# Editing a nanobody against a pyrin domain-containing protein

The target was a pyrin domain-containing protein from Perciformes.

Target sequence: MSLKLLEAKWKPALSSILEELTEAEFRMMLFNLFKIPQGVKDGKAREYIPDLIVQYYGTEGSIFEIDKIMKNIPRNDAAVQEPLRPFVEKLKKQRQGKKGLKS

Starting nanobody, numbered sequentially along the chain: EVQLQASGGGLVQPGGSLRLSCAASGITVSTYNMSWYRQAPGKQREVVATINTDGDTVYQDSVEGRFTISRDMAKNTVYLQMNSLKPEDTAVYFCNARDKDDIYIEYWGQGTQVTVSS

Predicted structure:
């Protein structure tokens, strides 16, 4: 199943992306994860956060949301964008119908 | 039919203050996560301040202590009070609204220019 394989690859990539963030960037990201209640995301260790994000957003929703947040911090450097890009590109292909409105 | 009308920009000297306003219609500001973004020429757009539906706030490190985001429920308006302005704060400032639950619902206002020059 392509979705389960995607999720299995996404969680490690997400963990790697989050490890690249400074404390300030991590705080900004965590605050802007609006679907996760504040009490749940408490200022604890980063290692728990990838699972929490996927739990609240699902695999595809979390790819979309993380991509948006990284652009907005911003973190558009290769250390963040390279691990992110394959997932974002796959998601964009699945949503090709919305992009057709620009033509 | 949602509109976010940003205003209050202008030209100010370093150390000065400005208050930006984002008047909303078609949504209630207290039920959305409201943010101010900025984009300087040749630079990437960046989030400056956010106030969530609970009224909690977060700021970009470079503005914390100088900028304050707030809301006026009666006027359905979000503000950005900008104090101790520096040349690096020069940018077009944008108001943004995001739904708490539906990550695909997002609205942008028109920009308002802030210029800090000696």
């Amino acid at each position: 199943m392509s979705l389960k394989l995607l999720e299995a690859k996404w969680k490690p990539a997400l963990s790697s992306i989050l490890e690249e963030l400074t404390e300030a960037e991590f705080r900004m990201m965590l605050f802007n994860l609006f679907k996760i209640p504040q009490g749940v995301k408490d200022g604890k260790a980063r290692e728990y956060i990838p699972d929490l994000i996927v739990q609240y957003y699902g695999t595809e929703g979390s790819i979309f949301e993380i991509d948006k947040i990284m652009k907005n911090i911003p973190r558009n450097d290769a250390a963040v964008q390279e691990p992110l890009r394959p997932f974002v590109e796959k998601l964009k292909k699945q949503r090709q119908g919305k992009k057709g409105l620009k033509s | 039919e949602v509109q976010l009308q940003a205003s209050g920009g202008g030209l100010v000297q370093p150390g000065g203050s400005l208050r930006l306003s984002c008047a909303a219609s078609g949504i209630t500001v207290s039920t959305y996560n409201m943010s101010w973004y900025r984009q300087a020429p040749g630079k990437q757009r960046e989030v400056v301040a956010t106030i969530n539906t609970d009224g909690d706030t977060v700021y970009q490190d470079s503005v914390e202590g100088r900028f304050t985001i707030s809301r006026d429920m009666a006027k359905n308006t979000v503000y950005l009070q900008m104090n101790s302005l520096k040349p690096e704060d020069t940018a077009v400032y944008f108001c943004n609204a995001r739904d708490k639950d539906d990550i695909y619902i997002e609205y942008w206002g028109q920009g308002t220019q802030v210029t800090v020059s000696s």

All structures here were computed, so every effect on binding is a prediction rather than a measurement.

## D56M

The CDR2 edit D56M was predicted to be neutral. Asp56 had rested against target Phe31, and methionine kept that contact while also reaching target Gln38. The negative charge therefore seemed dispensable, and the extra reach brought no evident benefit. The starting design remained the current lead.

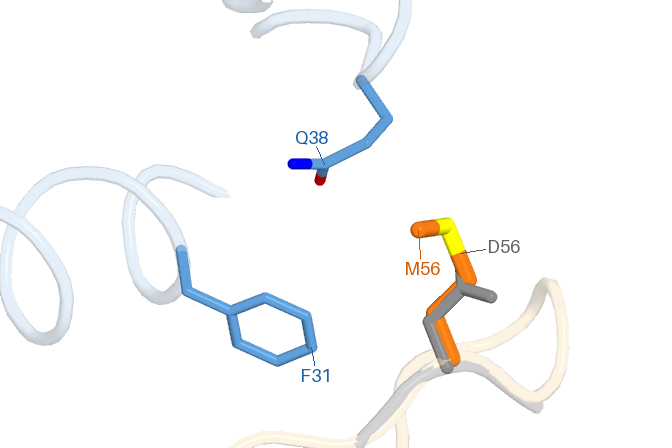
D56M beside target Phe31 and Gln38, with the old side chain in gray, the new one in orange and target residues in blue. These views use one predicted model apiece and draw its polar contacts as dashes; the text counts only contacts that most of the models share.

## N33Y, K100Y and I103E

Combining N33Y in CDR1 with K100Y and I103E in CDR3 was predicted to impair binding severely. Asn33 had contacted target Phe34, Lys100 had grazed the target, and Ile103 had nestled among target Lys35, Tyr57, Gly61 and Phe64. The mutant could not be placed reliably. Putting a carboxylate against that partly aromatic patch was a plausible cause, although no edit was isolated.

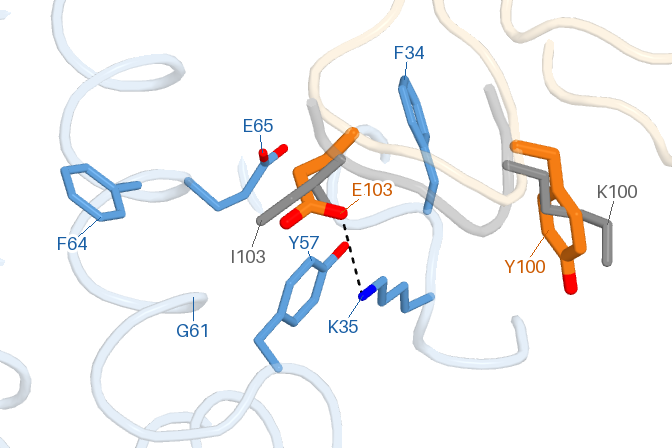
I103E and K100Y with target Phe34, Lys35, Tyr57, Gly61 and Phe64.

## N33L, D56E and V58F

Predicted affinity was much lower with N33L, D56E and the CDR2 edit V58F. Leu33 still met target Phe34, and Phe58 kept valine's contacts with target Met28 and Phe31. However, Glu56 only brushed target Phe31 and Gln38, and the binder's unedited Asn52 lost contact with Phe31. The larger side chains may together have disturbed how CDR2 sat against that ring.

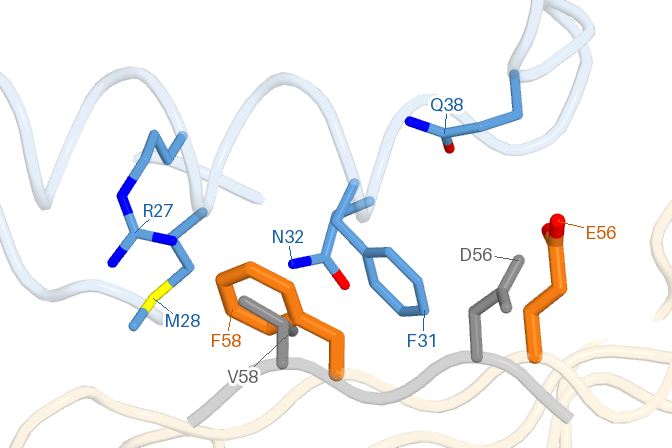
V58F and D56E with target Met28, Phe31 and Gln38.

## N52W

The calculation strongly disfavored N52W in CDR2. Asn52 had lain against target Phe31, and with tryptophan there, no dependable binding arrangement emerged. An aromatic neighbor does not guarantee room for stacking, and the indole may have been too large for this site.

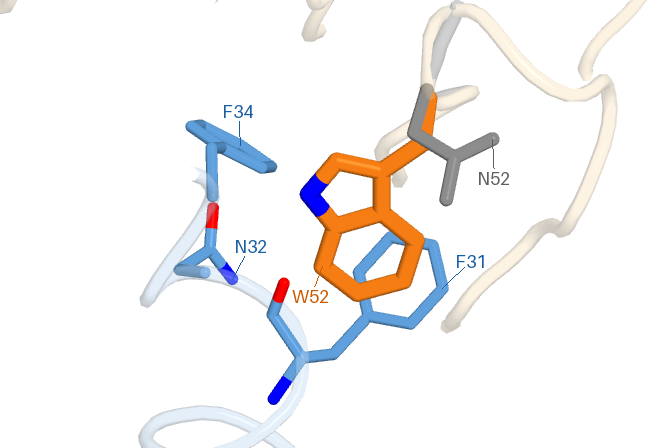
N52W overlaid on the current lead's pose, near target Phe31, Asn32 and Phe34.

## N33I, D101W and Y104V

The mutant carrying N33I and the CDR3 edits D101W and Y104V came out far behind in the prediction. Asn33 had touched target Phe34, Tyr104 had leaned on target Phe64, and Asp101 had only skimmed target Lys35. The new complex was too uncertain to interpret. Losing the aromatic partner of Phe64 may have contributed, as could either other edit.

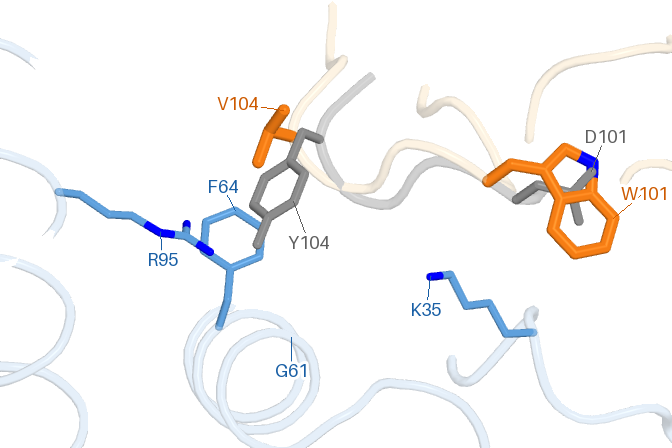
Y104V and D101W with target Lys35, Gly61, Phe64 and Arg95.

## N33R, V58Y and Y104F

Together, N33R, V58Y and Y104F were predicted to be highly deleterious. Asn33 had met target Phe34, Val58 target Met28 and Phe31, and Tyr104 target Phe64, but their replacements could not be located with confidence. Y104F removed only a hydroxyl, so the added bulk at binder positions 33 and 58 seemed the likelier problem, though this was not tested separately.

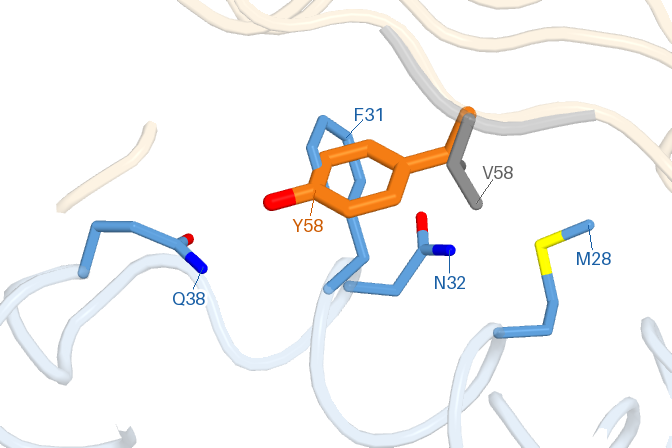
V58Y superimposed on the current lead's pose, with target Met28 and Phe31.

## D56N, T57D and R98M

D56N and T57D in CDR2, with R98M in CDR3, lowered predicted affinity sharply. Asp56 had contacted target Phe31, which Thr57 scarcely reached. Arg98 had lain against target Phe34 and Lys68 and formed a salt bridge with target Glu65. Methionine cannot supply that charge pairing, which offered one possible explanation, but the mutant gave no trustworthy pose in which to examine it.

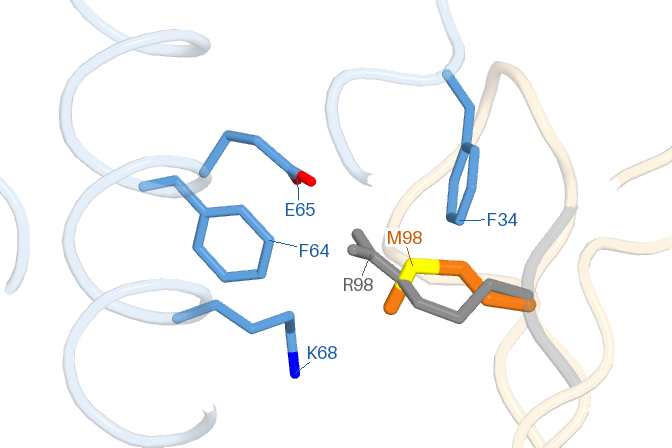
R98M overlaid on the current lead's pose, among target Phe34, Glu65 and Lys68.

## T50I, V58A and Y59M

The CDR2 edits T50I, V58A and Y59M were predicted to improve binding. Ile50 kept threonine's contacts with target Phe31 and Phe34. Ala58 retained target Phe31 but lost target Met28, which Met59, like the tyrosine before it, only grazed.

Exchanging threonine for a larger, nonpolar side chain beside the phenyl rings plausibly improved hydrophobic packing, but the gain could not be assigned to one edit. All three were carried forward, and this mutant became the current lead.

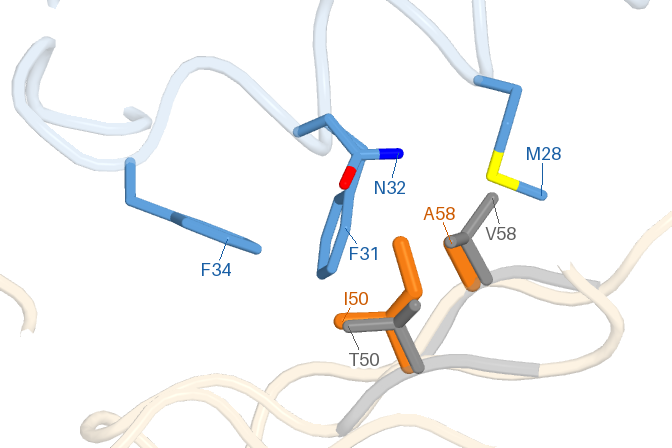
T50I and V58A with target Met28, Phe31 and Phe34.

## I103V

Against the new lead, I103V was strongly disfavored by the calculation. Valine still reached target Tyr57 and Phe64 but gave up target Lys35 and Gly61. Elsewhere, binder Asn52 lost its contact with target Phe31. Removing a single methylene apparently left the CDR3 site underfilled and may have shifted the nanobody's seating.

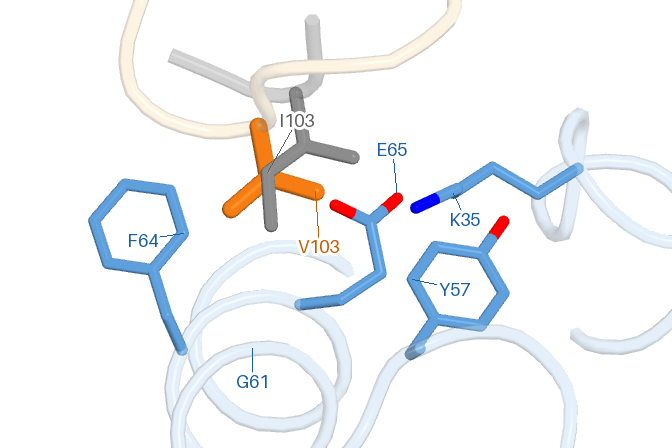
I103V with target Lys35, Tyr57, Gly61 and Phe64.

## N33D

N33D alone was predicted to impair binding greatly. Asn33 had sat against target Phe34, whereas the aspartate mutant had no well-defined placement. Because the two side chains are almost the same size, the result suggested that a charge, or the loss of the amide's hydrogen-bond donor, was poorly tolerated here.

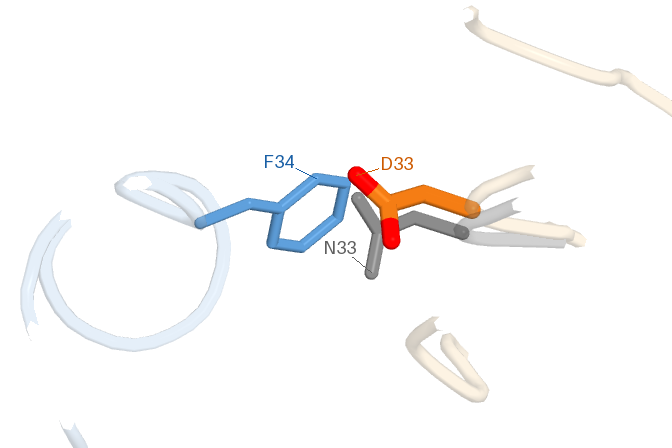
N33D beside target Phe34.

## M59T, I103S and E106Y

With M59T, I103S and the CDR3 edit E106Y, predicted affinity fell far below that of the current lead. Met59 had been peripheral, but Ile103 had covered the patch around target Tyr57 and Phe64, and Glu106 had formed a salt bridge with target Lys68. No reliable complex was obtained. Reduced hydrophobic bulk and the missing charge pair could both have mattered.

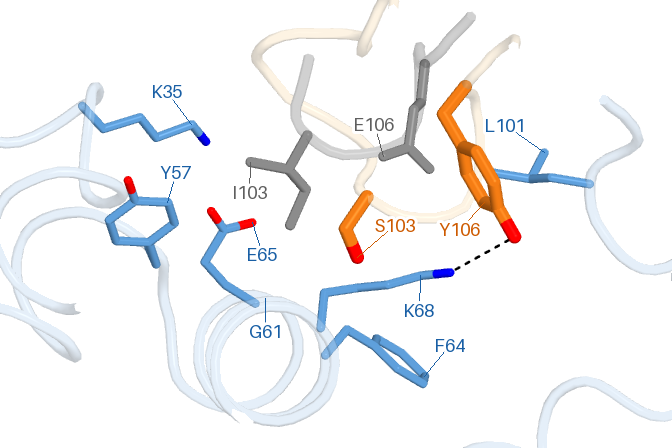
I103S and E106Y with target Lys35, Tyr57, Phe64 and Lys68.

## N33I, R98Q and Y104W

The combination of N33I, R98Q and Y104W came out far behind in the prediction. Asn33 and Arg98 had both touched target Phe34, Arg98 had paired with target Glu65, and Tyr104 had met target Phe64. The new contacts could not be established. Glutamine lacks arginine's charge and reach, and tryptophan needs more room than tyrosine, but the individual costs remained unknown.

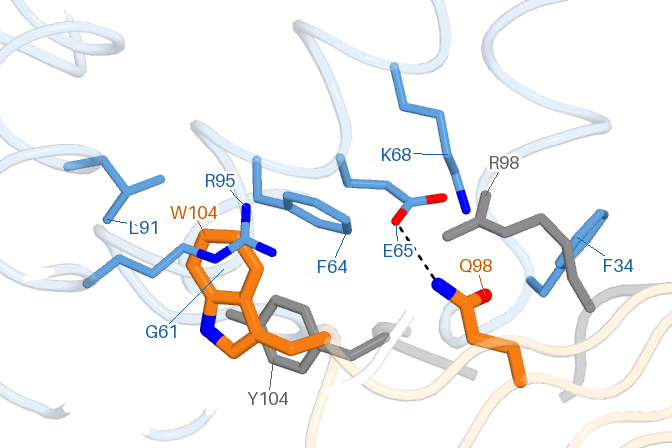
Y104W and R98Q with target Phe34, Phe64, Glu65 and Lys68.

## N33D, D56H and Y104N

The calculation heavily disfavored the mutant with N33D, D56H and Y104N. The original residues had contacted target Phe34, Phe31 and Phe64, respectively, and the mutant's position on the target was unresolved. N33D had already been very deleterious by itself in the prediction, so little could be learned about the other two edits.

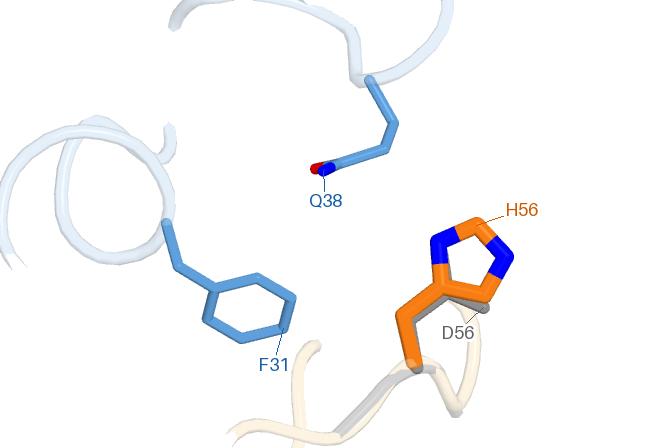
D56H laid onto the current lead's pose, beside target Phe31 and Gln38.

## A58I

Predicted affinity was higher with A58I. Ala58 had reached only target Phe31, while isoleucine kept that contact, recovered target Met28 and extended to target Arg27. The branched aliphatic chain probably filled space that alanine had left open. As a single edit, it tied the gain to binder position 58, and it joined T50I and Y59M in the current lead.

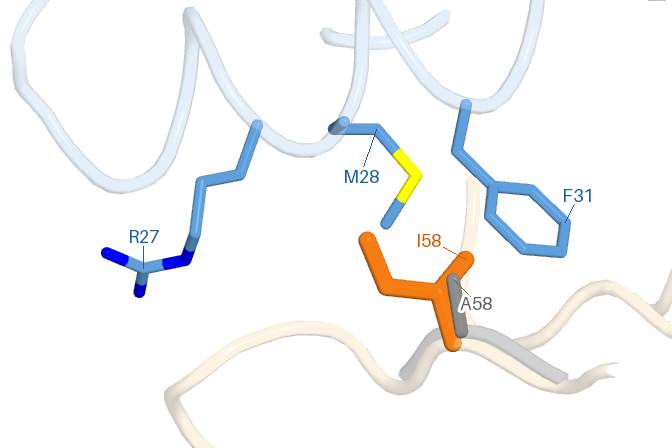
A58I with target Arg27, Met28 and Phe31.

## I103T

I103T was predicted to be deleterious. Of isoleucine's target partners, threonine retained Tyr57 and lost Lys35, Gly61 and Phe64, again suggesting that a smaller side chain underfilled the site. Binder Tyr104 gained a hydrogen bond to target Arg95. That may help explain why the penalty was milder than for valine, although the two edits were made on different leads.

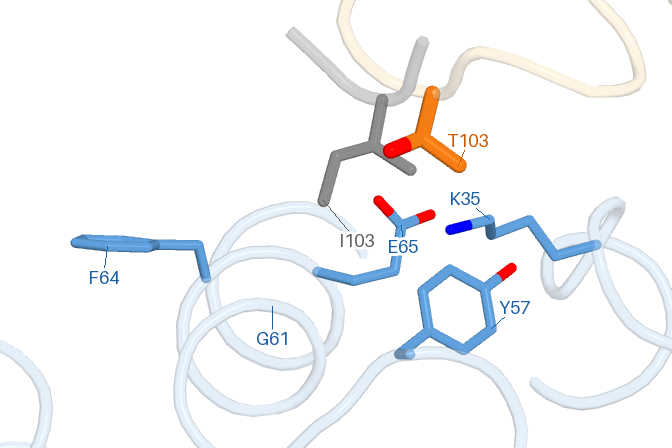
I103T with target Lys35, Tyr57, Gly61 and Phe64.

## I50F, N52K and R98Y

Introducing I50F, N52K and R98Y was predicted to impair binding severely. Ile50 and Asn52 had shared target Phe31, Ile50 and Arg98 had shared target Phe34, and Arg98 had paired with target Glu65. The mutant yielded no credible pose. Crowding around the target's rings, a new charge at binder position 52 and loss of the salt bridge were all possible causes.

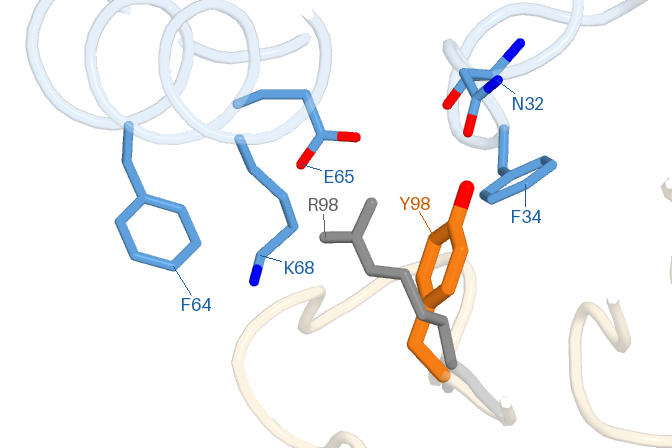
R98Y superimposed on the current lead's pose, with target Phe34, Glu65 and Lys68.

## N52D

N52D gave a much lower predicted affinity. Asn52 had adjoined target Phe31, and the aspartate mutant could not be positioned reliably. Partly burying a carboxylate against a phenyl ring would be expected to carry a desolvation cost. Taken with N52W, this suggested that the site preferred a side chain both compact and uncharged.

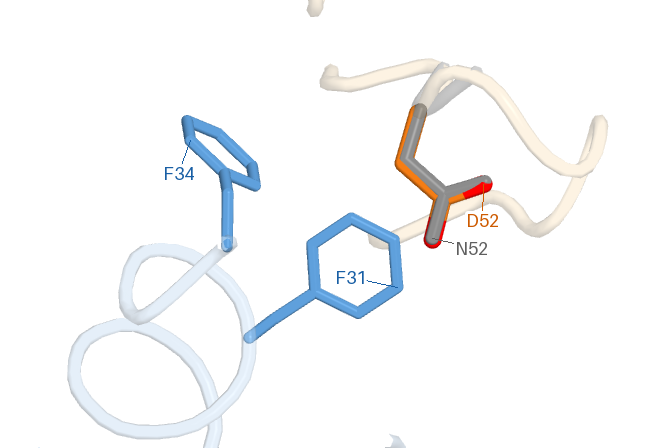
N52D overlaid on the current lead's pose, near target Phe31 and Phe34.

## I50L, I58V and I103T

The mutant with I50L, I58V and I103T came out far behind the current lead in the prediction. Ile50 and Ile58 had both met target Phe31, and Ile103 had occupied the patch around target Tyr57 and Phe64. The new arrangement was uncertain. The penalty exceeded that of I103T alone, suggesting that one or both conservative CDR2 edits added to the cost.

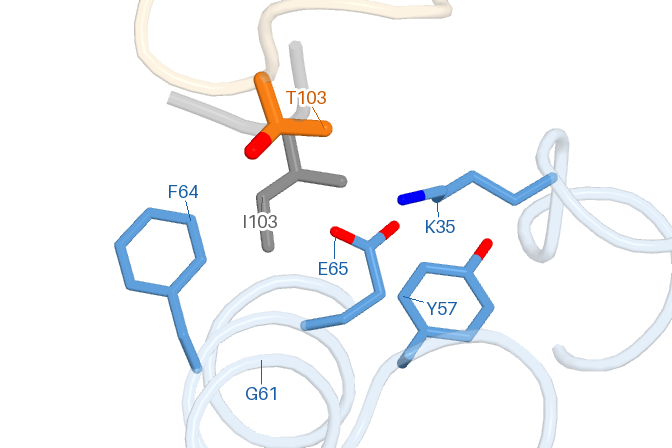
I103T laid onto the current lead's pose, among target Lys35, Tyr57, Gly61 and Phe64.

## T50I, V58I and Y59M: the final design

The best design overall carried T50I, V58I (reached by way of alanine) and Y59M. Its predicted affinity was higher than that of the starting nanobody, and its interface was modeled with confidence.

Final sequence: EVQLQASGGGLVQPGGSLRLSCAASGITVSTYNMSWYRQAPGKQREVVAIINTDGDTIMQDSVEGRFTISRDMAKNTVYLQMNSLKPEDTAVYFCNARDKDDIYIEYWGQGTQVTVSS

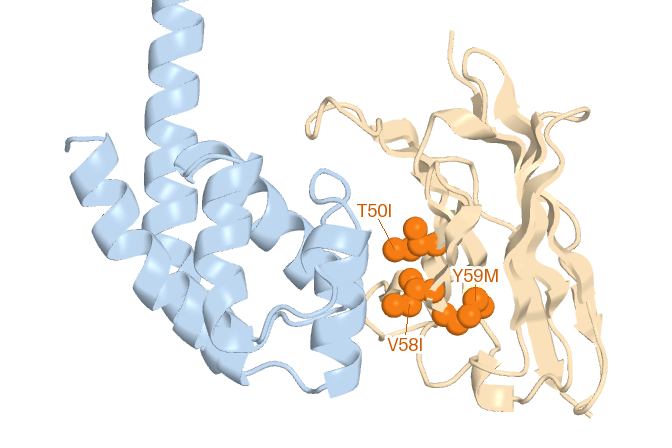
The whole final complex, with the target in pale blue, the binder in pale orange and side chains that differ from the start as orange spheres.

The predictions favored branched aliphatic side chains against the target's hydrophobic patches: binder Ile50 at target Phe31 and Phe34, binder Ile58 at target Met28 and Phe31, and binder Ile103 at target Tyr57 and Phe64. Single edits supported isoleucine at 58 and 103, whereas Ile50 and the peripheral Met59 arrived only as part of a group. Every mutant with a smaller or more polar residue at 103 was disfavored. So were those with aromatics at 50 or 58, although these always carried other edits.

Beside target Phe34 and Phe31, the calculation preferred the compact, neutral binder residues Asn33 and Asn52, and disfavored even the similarly shaped aspartate at either. Binder position 56 was more permissive and accepted methionine.

Every lead also kept binder Arg98 and Glu106, the charge partners of target Glu65 and Lys68, and binder Tyr104 against target Phe64. Replacements at these positions were disfavored but never tested alone. The unedited framework completed the final interface: Asp61 formed a salt bridge with target Arg27, Gln44 hydrogen-bonded to target Asn76, and Tyr37, Arg45 and the Val47 backbone hydrogen-bonded to target Asn72. Overall, the predictions favored keeping these polar partners, filling the hydrophobic sites closely, and avoiding new charges or very bulky side chains beside the target's aromatic rings.